Client: A surface crowded with lysines and glutamates offers an antibody plenty of charge to pair with, but few greasy footholds. How can a binder hold on there? The target is the N-terminal part of the essential protein Yae1 from Methanobrevibacter, possibly a single domain of it.

Target sequence: MHKGDFIQEYIEEKEEIAMQKGKEEGKKEGREEGIKEGEMKGMKKGEKRGIEKGKEEGRKEGEIKGKIDLIKKQLNNEIISVNIAIKELITMNCETKTISQITGLSEKEIQTITN

Starting antibody, heavy and light variable domains: VH: DVQLQESGPSLVKPSQTLSLTCSVTGDVSKVYSWSWIRKFPGNRLEYMGFVNDEGISGYNPSLKSRISITRDTSKNQYYLDLNSVTTEDTATYYCANSRLEYWGQGTLVTVSA VL: DIVLTQSPATLSVTPGNSVSLSCRASQSVDTELHWYQQKSHESPRLLIKYALLRASGIPSRFSGSGSGTDFTLSINSVETEDFGMYFCQQGYQPPYTFGGGTKLEIK

Modelled complex:
């Protein structure tokens, strides 16, 4: 097994772990929301919905941060190109300033190569 | 600014291991991978591989199990080992940063009996 | 491996005239195509990065264009210090590869 094979296996393992973690958290959140809603319908509590909404927003923010960190690592390990990294970050609605920090290109340079 | 300097033998016999060192000075505070490139007689350039800040290496499949690129972060040094060389490995060897922006001066290695 | 084909192999030009050097990739490399100059007994010097962007310190007479598979390096009003070898390089997919080069020489 070449060292290049280890790099590919490492990256694939990291990507699989991140994907499974997000999938598992999504399943858990959906189940918990359904159970809470069903149990509390007759009580009229302040807001189980407010608690569940805050929890869902925190989960989404964690997923976005995790994807950005993965992209940074893949870029630094030469797994993906700068163009791929930029496309992924744009798809995630990252600000150009953030893309600039991750890629090391100026905002003008990013604009030029993405036209 | 980053400066790179290759060092090692200029003559290696067939079947031996070619070993080169890249010494790096200047501001290396940014995250970098470091690469080796060689230029054959006749102006053909070949990307050989890299090693990154985590010690992960990646190699050109054309060199398969003959190549090893390693690092010593305490010395800012990066190493190329190419095993079982033949005369076809005669080339000028360069080290560079991963984006190939900074290059060493190059060192000619001749493989000859 | 992505093959980069440069043409012409040799380009003779009188100083003051303009030239264009071609690099064609065997598959799309988006804009991850870079251009290098190498003069005799010197290391490669990065001229154009990401197809379009001049590297630091490169004169404005050098410019790059293209994306995907067809790329051009243009030198407006060639100067005597511009003679030498020019290489394109793709950074899109490992293993990274170089073109065979274009030699720019005095006519």
């Amino acid at each position: 097994m070449h060292k290049g094979d280890f790099i590919q296996e490492y990256i694939e393992e990291k990507e699989e772990i991140a994907m499974q973690k997000g999938k598992e958290e999504g399943k858990k959140e959906g189940r918990e929301e359904g159970i809470k809603e069903g149990e509390m319908k007759g009580m009229k509590k302040g807001e189980k919905r407010g608690i569940e909404k805050g929890k869902e927003e925190g989960r989404k923010e964690g997923e976005i941060k995790g994807k950005i960190d993965l992209i940074k690592k893949q870029l630094n390990n030469e797994i993906i190109s700068v163009n791929i990294a930029i496309k992924e970050l744009i798809t995630m609605n990252c600000e150009t300033k953030t893309i600039s920090q991750i890629t090391g290109l100026s905002e003008k340079e990013i604009q030029t190569i993405t036209n | 600014d980053v400066q790179l300097q290759e060092s090692g033998p200029s003559l290696v016999k067939p079947s031996q291991t070619l070993s080169l060192t890249c010494s790096v000075t200047g501001d290396v505070s940014k995250v970098y991978s470091w690469s080796w490139i060689r230029k054959f007689p006749g102006n053909r350039l070949e990307y050989m591989g890299f090693v990154n800040d985590e010690g992960i290496s990646g190699y050109n499949p054309s060199l398969k199990s003959r190549i090893s690129i390693t690092r010593d972060t305490s010395k800012n040094q990066y190493y190329l080992d190419l095993n079982s060389v033949t005369t076809e490995d005669t080339a000028t060897y360069y080290c560079a940063n991963s984006r190939l922006e900074y290059w060493g001066q190059g060192t000619l290695v001749t493989v000859s009996a | 491996d992505i093959v980069l084909t440069q043409s012409p192999a040799t380009l003779s030009v009188t100083p003051g005239n303009s030239v264009s050097l071609s690099c064609r990739a065997s598959q799309s490399v988006d804009t991850e195509l870079h251009w290098y100059q190498q003069k005799s007994h010197e290391s490669p010097r990065l001229l154009i990065k990401y197809a379009l962007l001049r590297a630091s310190g490169i004169p404005s007479r050098f410019s790059g264009s293209g994306s995907g598979t067809d790329f051009t390096l243009s030198i407006n009003s060639v100067e005597t210090e511009d003679f030498g070898m020019y290489f394109c390089q793709q950074g899109y997919q490992p293993p990274y590869t170089f073109g065979g080069g274009t030699k720019l020489e005095i006519k």

Consultant: All the structures and binding effects discussed here are calculated, and only experiments could confirm them. Residues are counted straight along each chain, not by an antibody numbering scheme, and "heavy" and "light" always mean the antibody. The starting design has no reliably modelled placement on the target, so at first no contact can be assigned to any of its residues.

Client: Take two replacements made together: heavy serine 33 to phenylalanine, in CDR-H1, and light leucine 52 to phenylalanine, in CDR-L2. Neither old residue has a known partner. Is it correct to say that this design outperforms the starting one in binding the target?

Consultant: Incorrect; it is predicted to underperform, so the start remains the current lead. The new side chains have no dependable placement either. A tentative inference is that two bulky rings are more than these spots accommodate.

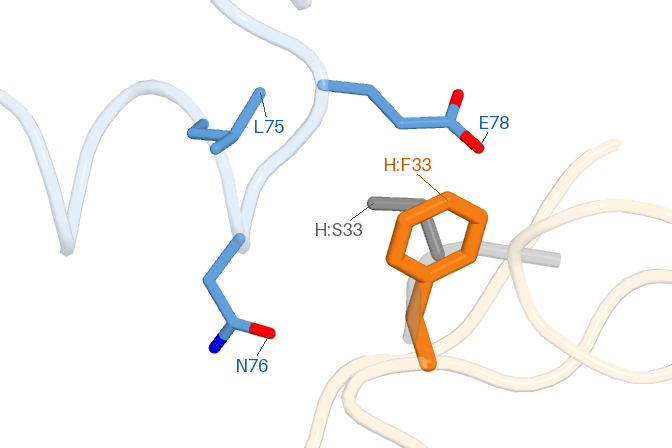
Close-up of heavy serine 33 to phenylalanine near target Leu75, Asn76 and Glu78, with the old side chain gray, the new one orange and the target blue. These views use one predicted model apiece and draw its polar contacts as dashes; a bond that most other predictions lack is treated as absent in the text.

Client: Next, CDR-H2: heavy serine 57 to tyrosine with heavy glycine 58 to leucine. Again, no contacts are known for the old pair. Does this raise, lower or preserve binding to the target?

Consultant: The prediction is that it lowers it, and the start stays in the lead. No new contacts can be read from the model. Both side chains grow considerably, so crowding is a plausible cause, though the two changes cannot be separated.

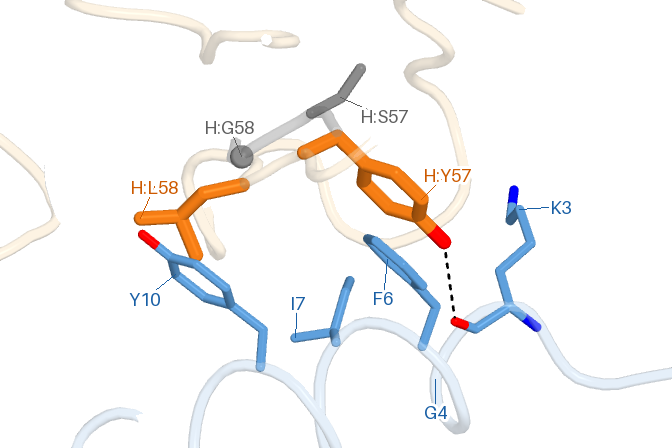
Close-up of heavy serine 57 to tyrosine and heavy glycine 58 to leucine, with target Lys3, Gly4, Phe6, Ile7 and Tyr10.

Client: Sorry for my English, but I want to ask about the light chain: glutamate 32 to glutamine in CDR-L1, plus leucine 53 to asparagine in CDR-L2. The old partners are unknown. After this, is the binding going down?

Consultant: Yes, it is expected to go down, and the lead does not change. The modelled contacts are too uncertain to say why. Glutamine is close to glutamate in size but has no charge, and asparagine swaps a greasy side chain for a polar one; either loss could matter.

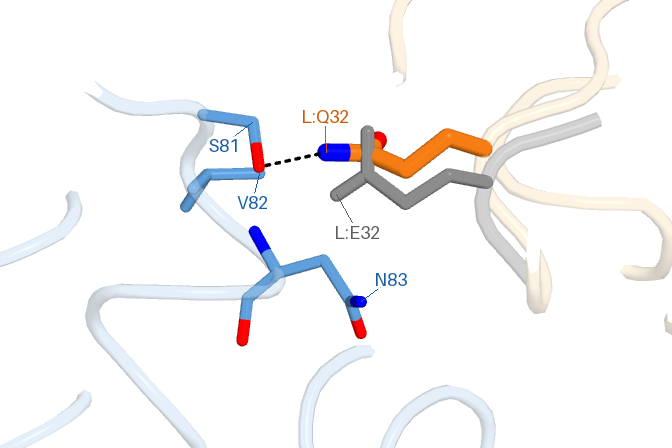
Close-up of light glutamate 32 to glutamine, with target Ser81, Val82 and Asn83.

Client: Quick sanity check on heavy arginine 99 to valine, in CDR-H3, with light tyrosine 92 to arginine, in CDR-L3. Neither old residue has an assigned contact. Gain, loss or wash?

Consultant: Loss, by prediction, so the start is kept. No contact is resolved for the new residues. One positive charge disappears from the heavy chain while another appears on the light chain; losing the first may be the harm, but this pairing cannot prove it.

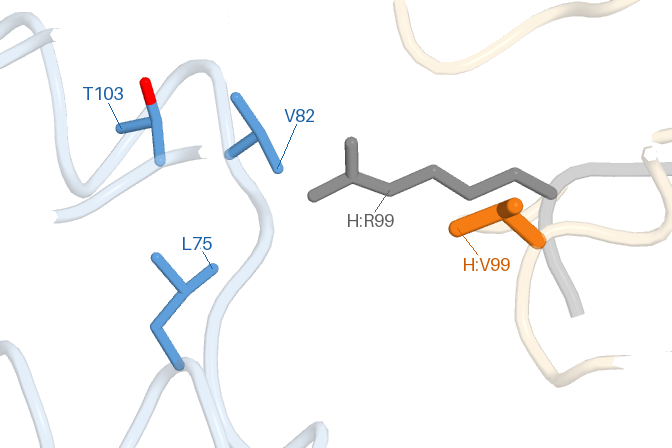
Close-up of heavy arginine 99 to valine, with target Leu75, Val82 and Thr103.

Client: Back to CDR-H2 with milder changes: heavy serine 57 to threonine and heavy glycine 58 to asparagine. The old contacts are still unknown. Does this design outperform the current lead?

Consultant: No; it is predicted to do worse, and the start stays in place. The model again assigns no contacts. Threonine is only slightly larger than serine, so the suspicion falls more on giving glycine 58 a side chain, but that remains an inference.

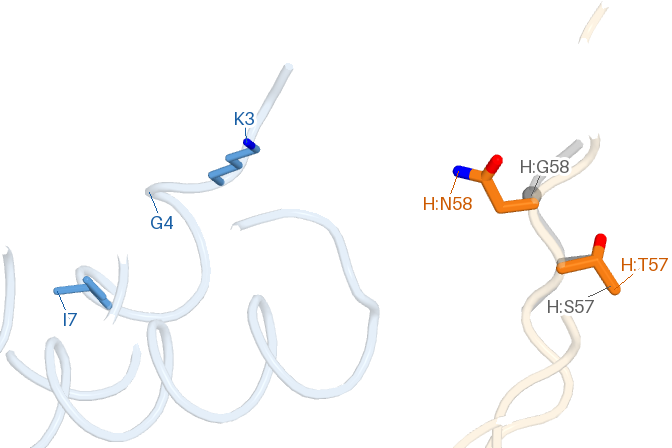
Close-up of heavy glycine 58 to asparagine and heavy serine 57 to threonine, with target Lys3, Gly4 and Ile7.

Client: Now heavy serine 33 to tryptophan, in CDR-H1, and heavy glutamate 54 to aspartate, in CDR-H2, both starting from residues without known partners. Is binding raised, lowered or preserved?

Consultant: Lowered, according to the prediction, and the lead is unchanged. Neither new residue gets a trustworthy contact. Tryptophan is far larger than serine, which may be the problem; aspartate keeps glutamate's charge but is shorter, so it cannot be excluded.

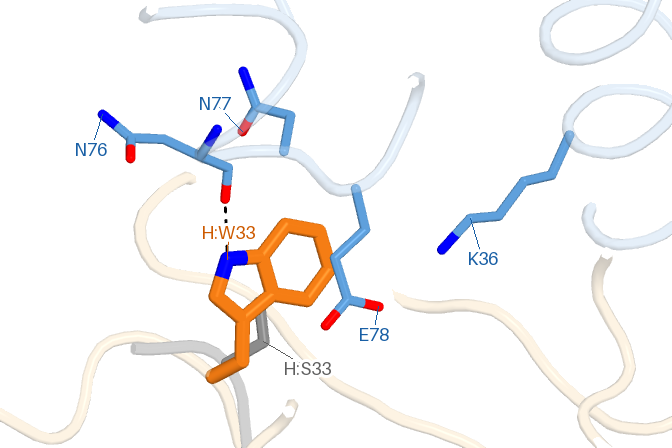
Close-up of heavy serine 33 to tryptophan, with the old binder laid onto the new pose and target Lys36, Asn76, Asn77 and Glu78 drawn.

Client: On the light chain again, glutamate 32 to threonine in CDR-L1 with leucine 53 to asparagine in CDR-L2. Nothing is known of what the old residues touch. Does the binding go down after this?

Consultant: Yes, it is predicted to go down, so the start is retained. There are still no usable contacts. Threonine is smaller than glutamate and uncharged, and asparagine is again the polar substitute for leucine, so the likely cost is lost charge, lost greasy surface or both.

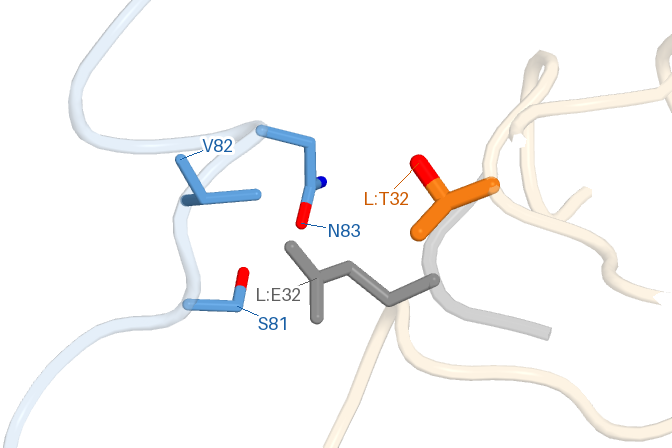
Close-up of light glutamate 32 to threonine, with target Ser81, Val82 and Asn83.

Client: What if the charge is kept? Light glutamate 32 to aspartate, in CDR-L1, joins heavy serine 57 to threonine, in CDR-H2. The old contacts remain unassigned. Gain, loss or wash?

Consultant: A loss is predicted, and the start still leads. The contacts offer no explanation. Aspartate has the same charge as glutamate on a shorter side chain, so reach may matter at light 32 as well as charge, although threonine changed at the same time.

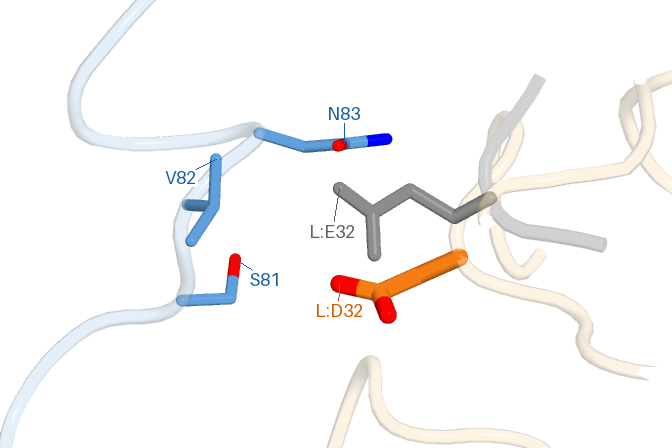
Close-up of light glutamate 32 to aspartate, with target Ser81, Val82 and Asn83.

Client: Two light-chain positions now become isoleucine: threonine 31 in CDR-L1 and leucine 52 in CDR-L2. Neither has a known partner beforehand. Is it correct that this design outperforms the start?

Consultant: Correct; it is predicted to bind better, and it becomes the current lead. It also has a usable modelled pose. Light Ile31 rests against the target's Asn83 and Ile113, and light Ile52 against the target's Thr112 and Ile113. Greasy side chains meeting at Ile113 probably help, but the two replacements share the credit.

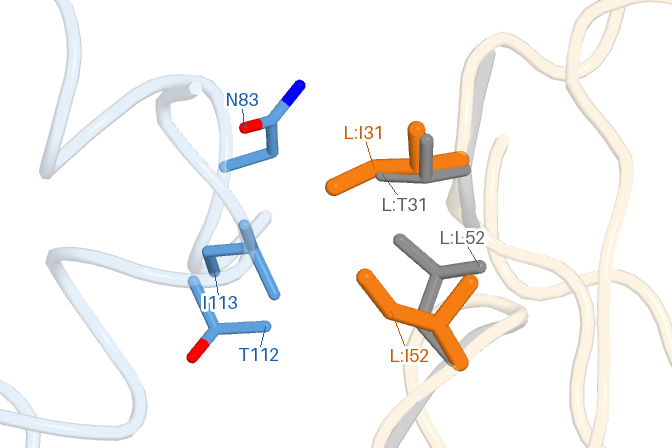
Close-up of light threonine 31 to isoleucine and light leucine 52 to isoleucine, with the old binder laid onto the new pose and target Asn83, Thr112 and Ile113 drawn.

Client: From that lead, consider heavy isoleucine 56 to tyrosine, in CDR-H2, and light isoleucine 31 to tyrosine, in CDR-L1. Heavy Ile56 lies against the target's Tyr10 and Lys14, light Ile31 against Asn83 and Ile113. Is binding raised, lowered or preserved?

Consultant: It is predicted to fall sharply, so the double-isoleucine design stays in the lead. Neither tyrosine has a reliable contact. Tyrosine is bulkier than isoleucine and carries a polar hydroxyl, which may suit one or both places poorly.

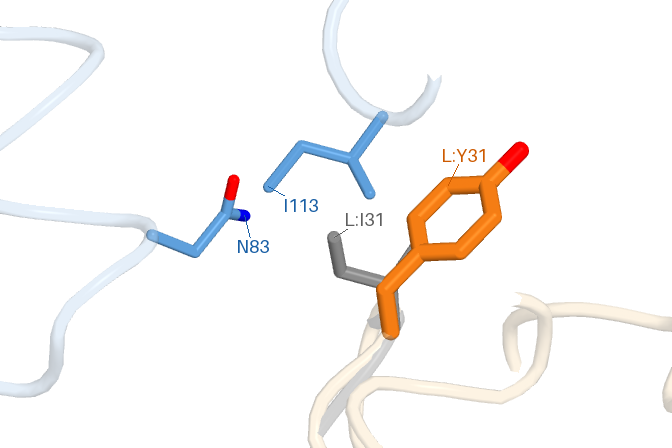
Close-up of light isoleucine 31 to tyrosine, with the variant laid onto the earlier design's pose and target Asn83 and Ile113 drawn.

Client: Perhaps a ring without the hydroxyl, then: light isoleucine 31 to phenylalanine, alongside heavy phenylalanine 50 to methionine in CDR-H2. Light Ile31 has the contacts just described, and heavy Phe50 sits against the target's Tyr10. Does the binding go down?

Consultant: Yes, a decrease is predicted, and the lead holds. The new residues cannot be placed dependably. Since phenylalanine lacks the hydroxyl, bulk looks like the likelier difficulty at light 31, but the loss of an aromatic ring at heavy 50 could contribute.

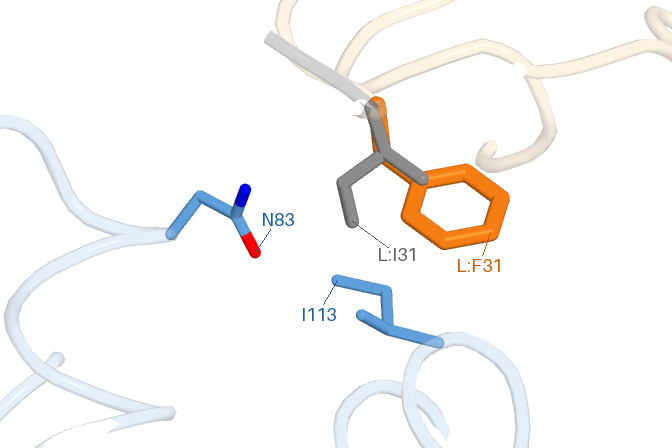
Close-up of light isoleucine 31 to phenylalanine, with target Asn83 and Ile113.

Client: Quick check on heavy serine 33 to glutamate, in CDR-H1, with light isoleucine 52 to methionine, in CDR-L2. The serine just grazes the target's Glu78, while the isoleucine lies against Thr112 and Ile113. Gain, loss or wash?

Consultant: Loss, by prediction; the lead is unchanged. No dependable contacts replace the old ones. A glutamate at heavy 33 would bring a negative charge towards the target's own Glu78, a plausible source of repulsion, though the methionine may also play a part.

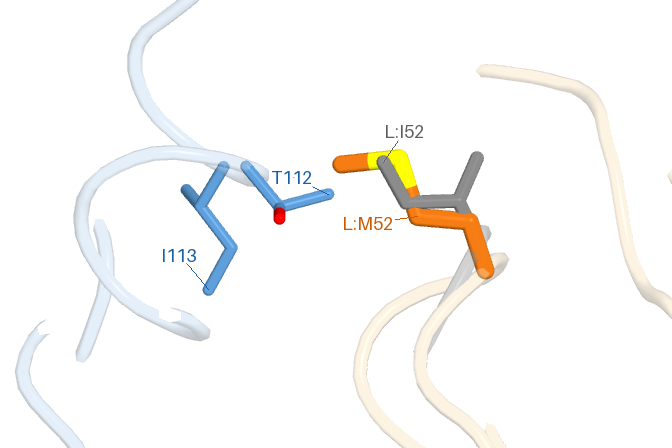
Close-up of light isoleucine 52 to methionine, with target Thr112 and Ile113.

Client: Now heavy arginine 99 to valine, in CDR-H3, and light lysine 49 to serine, in the framework. The arginine's side chain hydrogen-bonds to the backbone of the target's Thr103, and the lysine forms a salt bridge with the target's Glu109. Does this design outperform the current lead?

Consultant: No; it is predicted to be far worse, and the lead remains. Neither replacement has a reliable contact of its own. Valine cannot make the arginine's side-chain hydrogen bond and serine has no charge to offer Glu109, so the loss of these polar links is a reasonable inference.

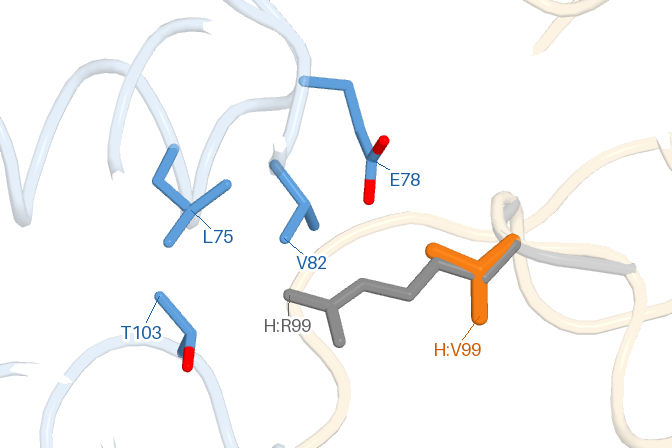
Close-up of heavy arginine 99 to valine, with the variant laid onto the earlier design's pose and target Leu75, Glu78, Val82 and Thr103 drawn.

Client: Next, light leucine 53 to valine, in CDR-L2, and light tyrosine 96 to phenylalanine, in CDR-L3. The leucine lies against the target's Glu109, Thr112 and Ile113; the tyrosine only brushes Glu78. Is binding raised, lowered or preserved?

Consultant: Lowered by a wide margin, in the prediction, so the lead stands. The model places neither new side chain with confidence. Valine is shorter than leucine and may fill less of that contact; phenylalanine also gives up tyrosine's hydroxyl, so the blame cannot be divided.

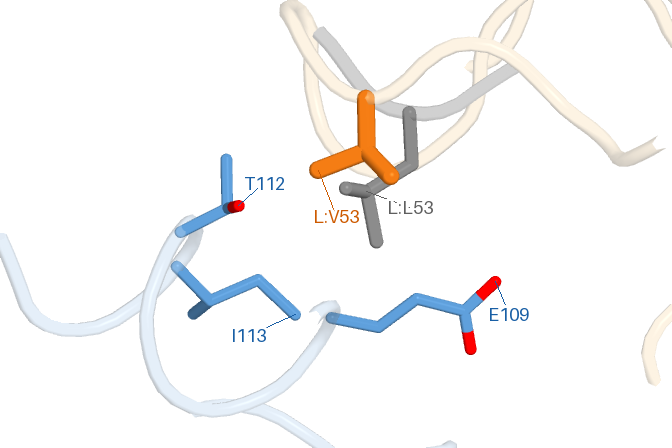
Close-up of light leucine 53 to valine, with target Glu109, Thr112 and Ile113.

Client: In CDR-L3, light glycine 91 to alanine comes with light tyrosine 92 to arginine. Neither old residue has a lasting contact with the target. Does the binding go down this time?

Consultant: No, it is predicted to go up, and this design becomes the current lead. Light Arg92 now lies against the target's Ile84, and light Ala91 comes marginally close to Ser81. The pose also shifts: heavy Tyr47 gains a hydrogen bond to Glu78, heavy Phe50 meets Asn77 and light Tyr50 meets Ile113, while heavy Tyr32 leaves Asn76. The long arginine probably helps by adding contact where tyrosine had none, but alanine and the shift may share the effect.

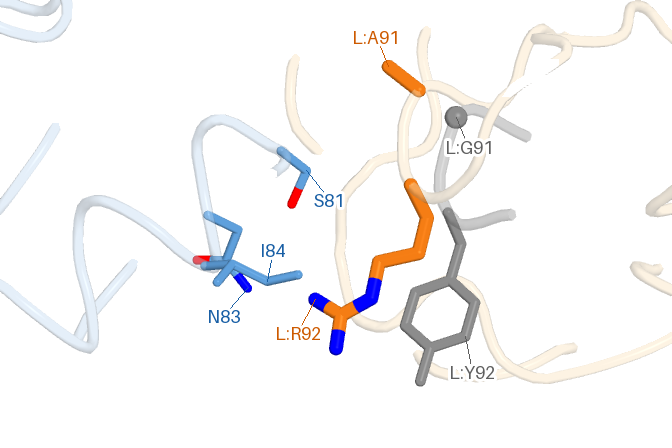
Close-up of light tyrosine 92 to arginine and light glycine 91 to alanine, with target Ser81, Asn83 and Ile84.

Client: And two serines to threonine in the heavy chain: 57 in CDR-H2, which has no lasting contact, and 98 in CDR-H3, which skims the target's Glu78. Gain, loss or wash?

Consultant: Gain, by prediction, so this design takes the lead. The backbone of heavy Thr57 now hydrogen-bonds to the target's Tyr10, while heavy Thr98 skims Glu78 much as the serine did. Heavy Pro61 gains contact with Lys3, but heavy Tyr47 loses its bond to Glu78 and light Tyr50 its contact with Ile113. With gains and losses mixed, the contacts do not clearly explain the improvement.

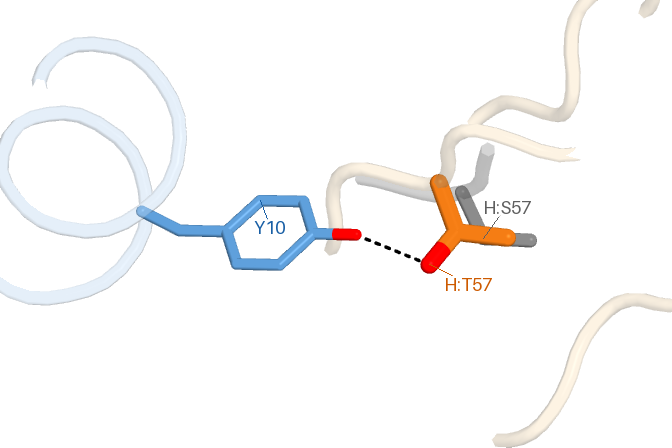
Close-up of heavy serine 57 to threonine, with the old binder laid onto the new pose and target Tyr10 drawn.

Client: Which design is best overall, then?

Consultant: That one, with six replacements carried forward: light isoleucines 31 and 52, light alanine 91 and arginine 92, and heavy threonines 57 and 98. It is predicted to bind far better than the start, through an interface modelled with moderate confidence.

Best design, heavy and light variable domains: VH: DVQLQESGPSLVKPSQTLSLTCSVTGDVSKVYSWSWIRKFPGNRLEYMGFVNDEGITGYNPSLKSRISITRDTSKNQYYLDLNSVTTEDTATYYCANTRLEYWGQGTLVTVSA VL: DIVLTQSPATLSVTPGNSVSLSCRASQSVDIELHWYQQKSHESPRLLIKYAILRASGIPSRFSGSGSGTDFTLSINSVETEDFGMYFCQQARQPPYTFGGGTKLEIK

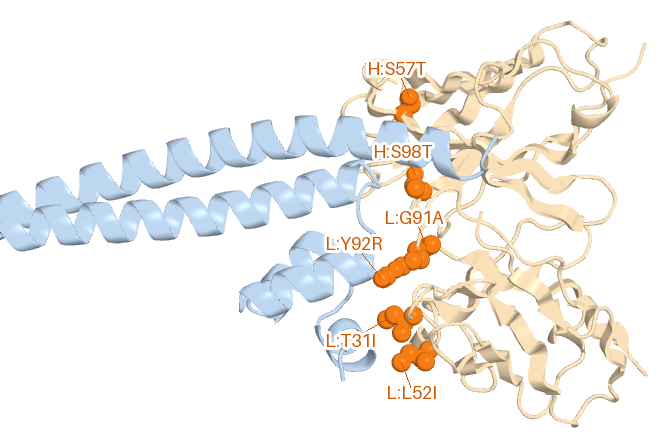
The whole final complex, with the target pale blue, the binder pale orange and the side chains that differ from the start shown as orange spheres.

Client: So what does this target want from a binder?

Consultant: The predictions favor greasy side chains of moderate size where the light chain meets the target's Ile113: isoleucine at light 31 and 52, leucine at light 53. Aromatic rings at 31, phenylalanine or methionine at 52, and asparagine or valine at 53 all appear in weaker designs, though always beside another change.

Around that patch, they favor matched charge and polarity. Light Glu32 hydrogen-bonds to Ser81 and to the backbone of Val82 and Asn83, and glutamine, threonine and aspartate all coincide with losses there. Light Lys49 pairs with Glu109, heavy Glu54 with Lys73, and light Asp30 with Lys87. Heavy Arg99 reaches the backbone of Thr103, and both designs with valine there fare worse.

On the heavy chain, CDR-H2 carries much of the interface. Asn52 and Asp53 hydrogen-bond with the target's Asn76 and Asn77, Phe50 lies against Glu78 and Ile56 against Lys14. Just beyond, Pro61 covers Lys3, Gly4, Phe6 and Ile7. Small residues look safer at heavy 33 and 58, where every larger replacement accompanies a loss.

Two positions call for caution. Threonine at heavy 57 appears in two weaker designs and one stronger one, and arginine at light 92 in one of each, so their value seems to depend on what surrounds them. What to avoid, then, is bulk at the tight positions, polar groups in the greasy patch, and the loss of a charge that already has a partner.